# An antibody Fv against the LprI N-terminal domain-containing protein of Moraxella cuniculi

The target is the lysozyme inhibitor LprI N-terminal domain-containing protein from Moraxella cuniculi, possibly a single domain of it.

Target sequence: MKIYHLITATATALLLLTTAPAQANQAKFKKIERELKQCSKDARGSYVYGSCVIGAVDDYRKLMNASKRSKLKQAERACAIKAAREESNFDYDHDTYGLESLSNAGRIGAAECQLKAARRIAKQR

Starting Fv: VH: QVQLVQSGAEVKKPGASVKVSCKASGYKFTWYYIHWVRQAPGQGLEWMGWIKPNDGKTNYAQKFQGRVTMTRDTSISTAYMELSRLRSDDTAVYYCARSAYFILGPEDYDLDYWGQGTLVTVSS VL: DIQMTQSPSSLSASVGDRVTITCRASQSINKYLNWYQQKPGKAPKLLIYAASNLDSGVPSRFSGSGSGTDFTLTISSLQPEDFATYYCQQGLGGIYTFGQGTKVEIK

Predicted complex (target, then binder):
Amino acid sequence: MKIYHLITATATALLLLTTAPAQANQAKFKKIERELKQCSKDARGSYVYGSCVIGAVDDYRKLMNASKRSKLKQAERACAIKAAREESNFDYDHDTYGLESLSNAGRIGAAECQLKAARRIAKQR
Amino acid sequence: QVQLVQSGAEVKKPGASVKVSCKASGYKFTWYYIHWVRQAPGQGLEWMGWIKPNDGKTNYAQKFQGRVTMTRDTSISTAYMELSRLRSDDTAVYYCARSAYFILGPEDYDLDYWGQGTLVTVSS
Amino acid sequence: DIQMTQSPSSLSASVGDRVTITCRASQSINKYLNWYQQKPGKAPKLLIYAASNLDSGVPSRFSGSGSGTDFTLTISSLQPEDFATYYCQQGLGGIYTFGQGTKVEIK
């Protein structure tokens, strides 16, 4: 009984640490992707489509712990820098902020880069 | 499809407060800003501010700073605007409207869907 | 705040006329200007976004142009259903301002 309780508690704790958050989040990931697909289908143009993408990133962020949110913040910055560098609008002194100077295509590209990162980070063990 | 449905007309006395609701349907409420815009009888449109429903962040027009409070309840997809210390010149139709997020670009987002408006009459 | 000045404040025109409404911003807003149509007793309706793009379902007789500080809305052949008030709007820095409106009356 004592060993069985310890094994059961250990298995439950391990299940909660390794599988329960991942399994619960899988349904939530699928929901985000369905909502993104519907939002994208209804979008009139790049402005509304971009809002769909950033909304999905925000929803993925809500499913992350502090470590994952820190990784996402770093990835979001890297995506913005990449987009700014490609358009030669990078403000190196501010290190994260050339987005105001980006074309609409550059802003969409940065947002899609951020979504790809959010998907990857949210699904990490 | 996309709808913004507002609460009904109200009559208030000077010094009171009013709280107008705006219920959203047909889209993901937390992915779009909600703005409040008012129109006094026979007058033009006056922007009051916006709320970001995702996190509750607000930005108020300077004229209304200190008198306006914008909130939301994401569980029922509803935004609220409360205007305090009402005066007779606050008599207007109050609209809610949505816009895309600003993160994707500068301040070029349109107000693509509007509520039906809520008449607030302030009279002694 | 960026002030938006519309001209004229009102106009009367006949069906079939070409109507031009102007909007001037107190500082450059690039091409990020929107136009709205409002009929009496109704909420405003988005007409044109980003200076020149027609919203879905807007008749092709409507057009917009301009960038920087000077913008125009044109109705190439005015129709009876175009009796309305028209507003320009900008949102630079997340702070929105509207022009004072232009009332179009059909003779």

However plausible they look, all structures and binding effects here are computed predictions, not measurements.

## The surfaces around R44, Y47 and E35

The first variant carries H:D112K in CDR-H3, and computed binding goes down. (H: and L: mark the heavy and light chains, target residues have no prefix, and numbering is sequential along each chain.) In the starting design, H:D112 forms a salt bridge with R44. With lysine there, the Fv has no reliable modelled position on the target, so its new contacts cannot be read. A likely cause is that the swap replaces an attraction to the arginine with a repulsion. The starting design remains the baseline, the best design so far and the one each new variant is built on and compared with.

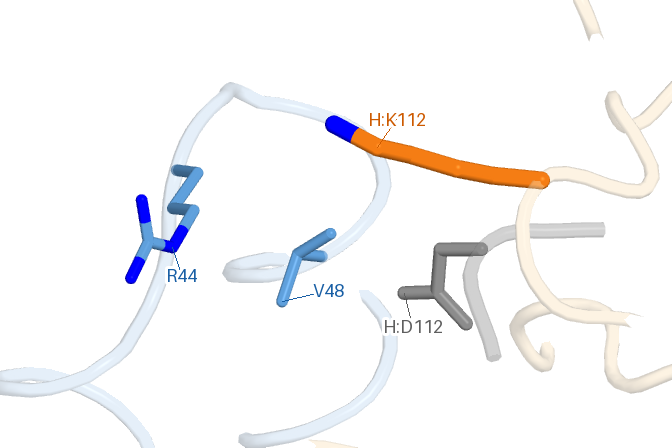
H:D112K near R44 and V48, with the old side chain in gray, the new one in orange and target residues in blue. These views use one predicted model apiece and draw its polar contacts as dashes; only those that persist from model to model count as bonds in the text.

Swapping L:Y32F in CDR-L1 lowers computed binding. The tyrosine only grazes Y47 and R107, and the phenylalanine variant does not settle into a trustworthy binding mode. The swap removes just the hydroxyl, which suggests that a polar tip is useful here, though such faint contacts do not explain the loss. L:Y32 stays.

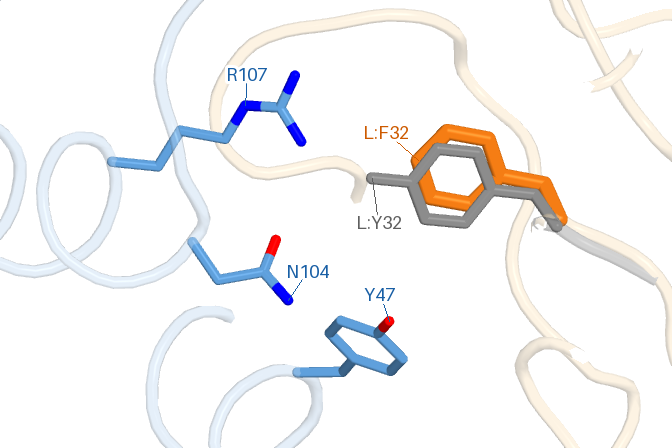
L:Y32F, laid onto the earlier design's pose, with Y47, N104 and R107.

With H:K28M in CDR-H1, computed binding goes down. H:K28 lies along E35 and forms salt bridges with E35 and D59, while sitting close to the like charge of K31. Methionine keeps a long, flexible side chain but has no charge, and the complex becomes too uncertain to interpret. Pairing with the acidic residues seems to be worth more than any relief from K31, and the lysine is kept.

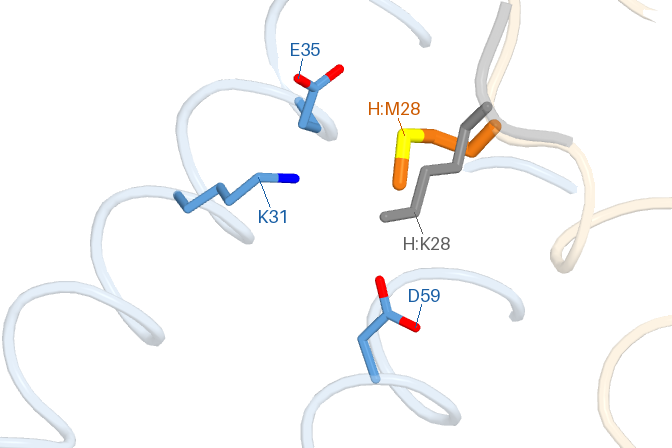
H:K28M beside K31, E35 and D59.

## The helix face from S51 to D59

The next variant has H:Y101L in CDR-H3, and computed binding goes up sharply. The tyrosine's contribution is a backbone hydrogen bond to S51. Leucine keeps that bond and also nestles against I54, a natural partner for a branched aliphatic side chain.

The effects reach beyond the swapped residue. H:Y32 now touches S51 and H:L104 meets A80 and A110, while H:D110 gives up its salt bridge with R44. The smaller side chain may let the loop seat more closely on the target, with the added nonpolar contact outweighing the lost ion pair. This variant becomes the baseline.

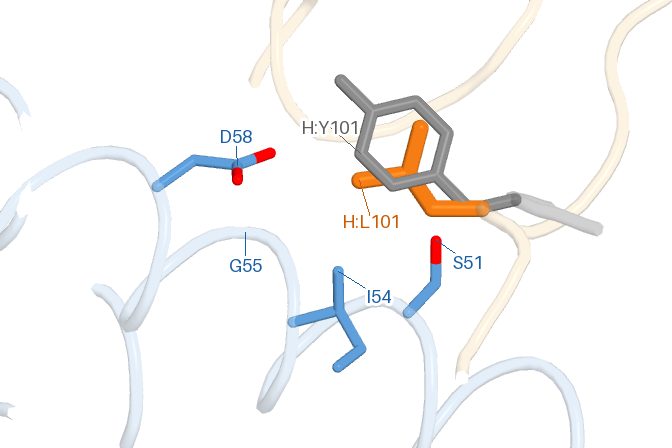
H:Y101L among S51, I54, G55 and D58.

H:W31K, in CDR-H1, sends computed binding far down. The tryptophan lies across E35, L36, C39, C52, G55, A56 and D59. It also hydrogen bonds to D59 and to the backbone of G55, and its own backbone bonds to S51. The lysine variant yields no dependable arrangement of the complex.

Although lysine could in principle pair with the nearby acids, a thin, charged chain is probably a poor substitute for a broad ring that covers nonpolar surface and also donates a hydrogen bond. The baseline keeps H:W31.

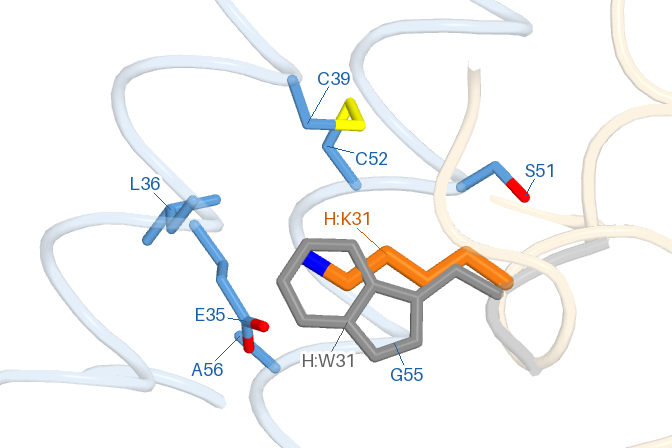
H:W31K, laid onto the earlier design's pose, with E35, L36, C39, S51, C52, G55 and A56.

## Y47 and the stretch from I54 to K62

Computed binding goes up with H:D110P in CDR-H3. In the current baseline the aspartate no longer pairs with R44 and only brushes Y47. Proline rests against Y47, and H:D112 comes into contact with that tyrosine too. Proline rings often sit well on aromatic faces, and the swap removes a charge that has lost its partner. It may also stiffen the loop in a useful shape. H:P110 joins H:L101 in the baseline.

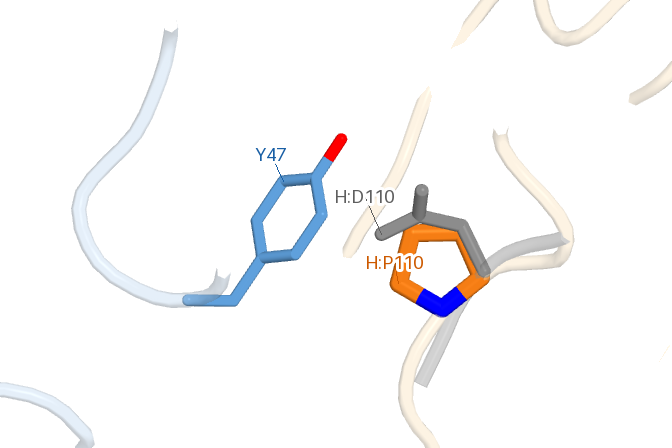
H:D110P next to Y47.

In CDR-H2, H:N54K brings a large drop in computed binding. The asparagine makes a backbone hydrogen bond to K62, and once it is replaced the placement of the Fv is in doubt. Lysine could offer the same backbone bond, so the side chain is the likelier problem, perhaps because it brings a longer, positive group close to K62. The swap is not carried forward.

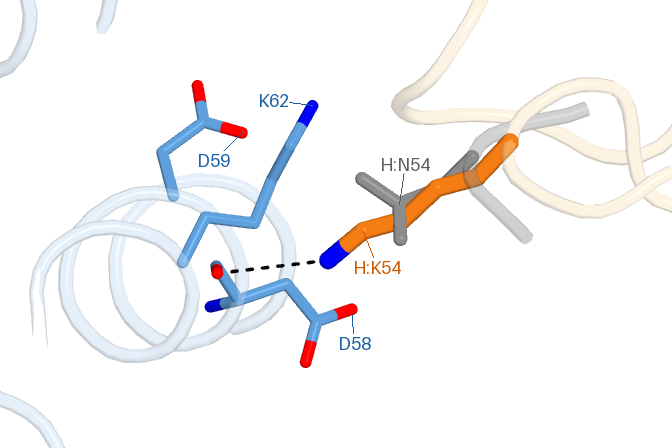
H:N54K near D58, D59 and K62.

The variant with H:L101F follows, and computed binding goes down steeply. Phenylalanine preserves the backbone bond to S51 and the contact with I54, and it reaches G55 as well. Elsewhere, H:I103 gains a contact with G50.

These contacts do not account for the loss, and they show that touching more of the target need not help. Both tyrosine and phenylalanine fare much worse than leucine at this position, which suggests that a rigid aromatic ring fits poorly against this part of the helix. Leucine stays.

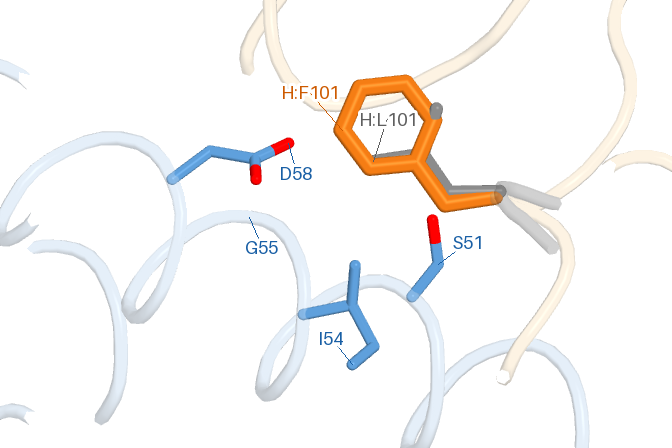
H:L101F with S51, I54, G55 and D58.

## The base of CDR-H3

When H:Y113R is introduced, computed binding falls. The tyrosine lies against R44 and hydrogen bonds to it, whereas the new arginine makes no lasting contact with the target. H:Y32 also loses touch with V48. An aromatic ring with a hydroxyl is a good partner for an arginine, and a second positive charge is probably pushed away. This agrees with H:D112K, which also puts a basic residue near R44. The baseline is unchanged.

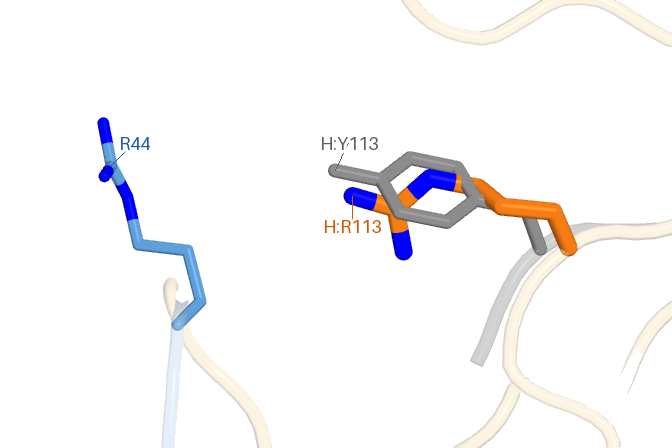
H:Y113R beside R44.

H:R98S takes computed binding a long way down. The arginine has only a glancing contact with V48, and serine has no consistent contact at all. The surroundings shift: H:Y32 leaves S51, H:N54 leans on K62, H:I103 meets G50 and H:D112 hydrogen bonds to Y47.

So little direct contact cannot explain so large an effect. An arginine at the base of CDR-H3 often supports the loop, commonly by pairing with an aspartate at its other end, so the loss may come from within the antibody. H:R98 is retained.

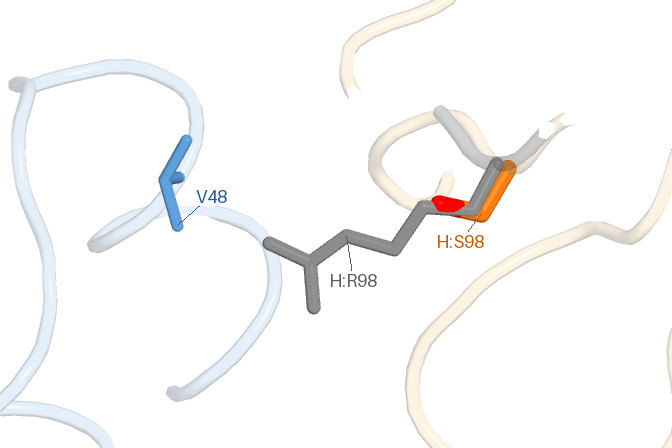
H:R98S near V48.

## The patch at C39, V48 and S51

The heavy chain swap H:Y32F, in CDR-H1, raises computed binding. In the baseline the tyrosine sits against V48 and S51. Phenylalanine holds on to both and reaches C39 too. The hydroxyl has no hydrogen bond to the target, so removing it plausibly lets the ring fit this largely nonpolar patch better. The same chemical change lowers computed binding at L:Y32, a reminder that the value of a hydroxyl depends on its surroundings. H:F32 enters the baseline.

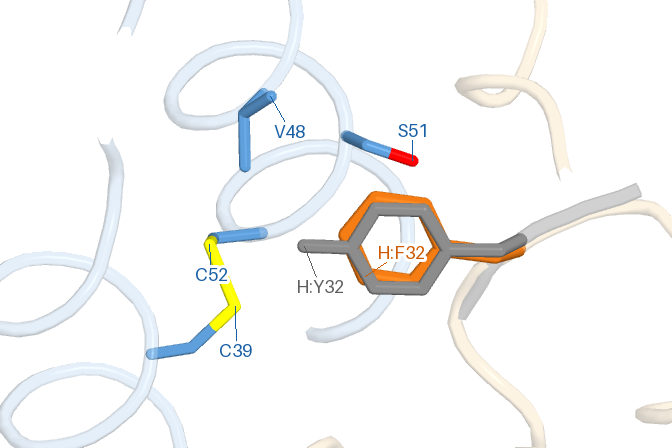
H:Y32F among C39, V48, S51 and C52.

At the same position, H:F32N makes computed binding go down. The ring's contacts with C39 and V48 disappear, and asparagine only skims S51. H:I103 picks up G50, but H:D112 slips away from Y47. A small polar amide seems unable to cover the patch. Taken with the tyrosine result, this points to a preference for a large, nonpolar side chain, and phenylalanine is kept.

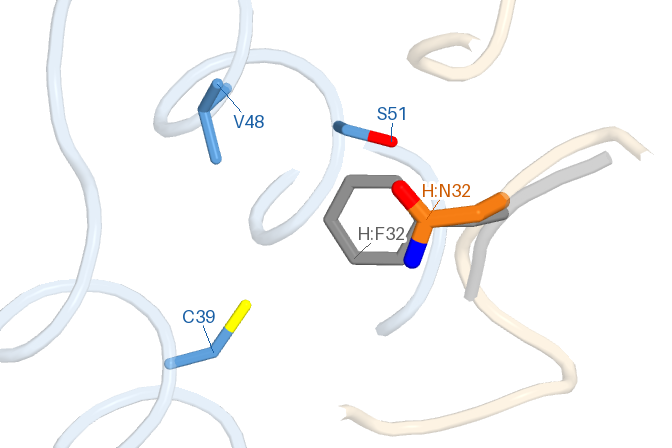
H:F32N with C39, V48 and S51.

## The edges at K62 and E100

H:N54K is tried again, now on the baseline containing H:F32, and computed binding goes down, though less steeply than before. Here the asparagine hydrogen bonds to D59 in addition to its backbone bond with K62. Lysine forms a salt bridge with D59, but it loses the bond to K62 and places its charge near that residue's own.

Further away, H:I103 gains G50 and loses A111, H:E107 parts from R107, and L:N30 loses its hydrogen bond to the backbone of E100. The new salt bridge apparently does not repay the repulsion and the lost contacts. Asparagine is favored over lysine in both backgrounds and remains in place.

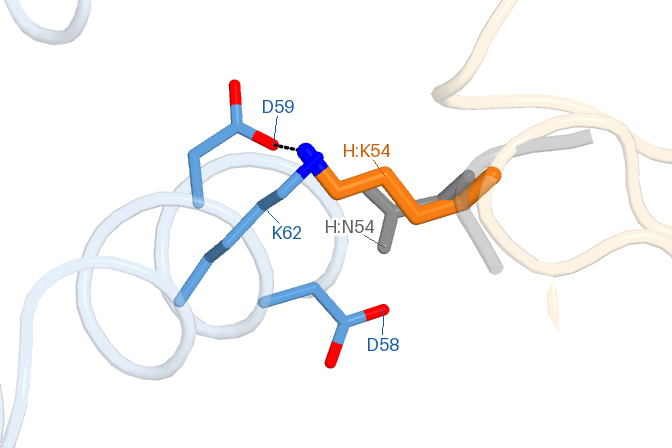
H:N54K with D58, D59 and K62.

With L:N30F in CDR-L1, computed binding stays about level. Asparagine hydrogen bonds to the backbone of E100, while phenylalanine lies against the same residue. One kind of contact appears to stand in for the other, with no clear gain. The baseline keeps L:N30.

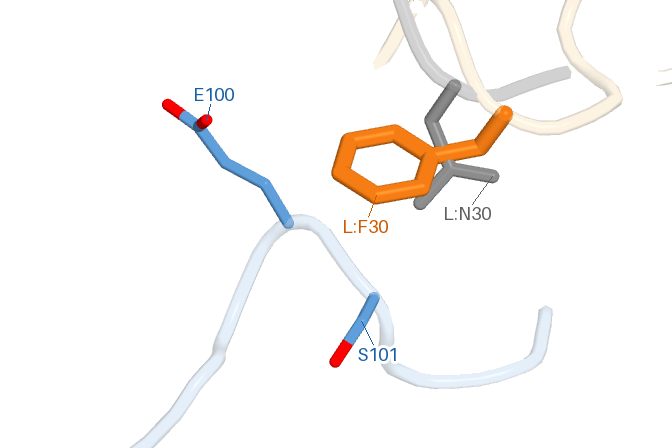
L:N30F beside E100 and S101.

## The whole interface

The best design carries H:Y101L, H:D110P and H:Y32F. Its computed binding is far above that of the starting Fv, and its interface is modelled with confidence.

Final Fv: VH: QVQLVQSGAEVKKPGASVKVSCKASGYKFTWFYIHWVRQAPGQGLEWMGWIKPNDGKTNYAQKFQGRVTMTRDTSISTAYMELSRLRSDDTAVYYCARSALFILGPEDYPLDYWGQGTLVTVSS VL: DIQMTQSPSSLSASVGDRVTITCRASQSINKYLNWYQQKPGKAPKLLIYAASNLDSGVPSRFSGSGSGTDFTLTISSLQPEDFATYYCQQGLGGIYTFGQGTKVEIK

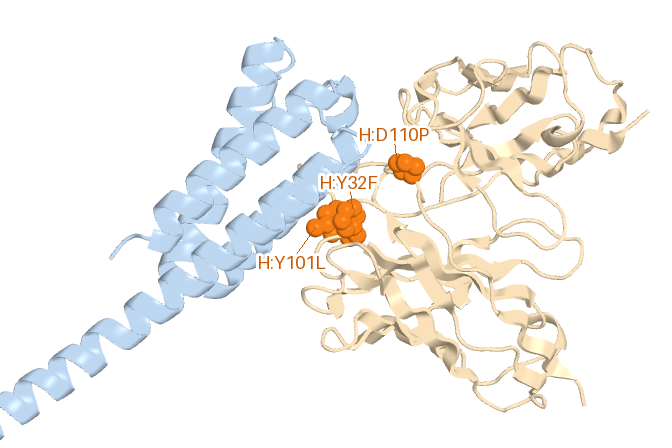
The whole final complex, with the target in pale blue, the binder in pale orange and the side chains that differ from the start as orange spheres.

The predictions favor a binder that covers the target's helical surface with well-fitted nonpolar side chains. They call for tryptophan at H:31, spanning L36, C39, C52, G55 and A56, and for phenylalanine at H:32, over C39, V48 and S51. At H:101 they prefer leucine against I54, and at H:110 proline against Y47. H:A100, H:Y109, H:D112 and L:Y49 also surround Y47, while H:I103 and H:L104 extend the contact toward A80, A110 and A111. Of these supporting positions, only H:112 has been varied.

Around that core, the predictions favor polar groups matched to their neighbors: lysine at H:28 for E35, and asparagine at H:54 for D59 and K62. They also favor tyrosine at L:32, which in the final model hydrogen bonds to R107 and the backbone of L102. At the base of CDR-H3, H:R98, H:D112 and H:Y113 are best kept, while L:30 accepts either asparagine or phenylalanine.

The changes to avoid, on these predictions, are a positive charge near R44 or K62, an aromatic ring at H:101, and a small polar or charged replacement for the rings at H:31 and H:32. Residues at the base of CDR-H3 should not be trimmed merely because they make little contact with the target.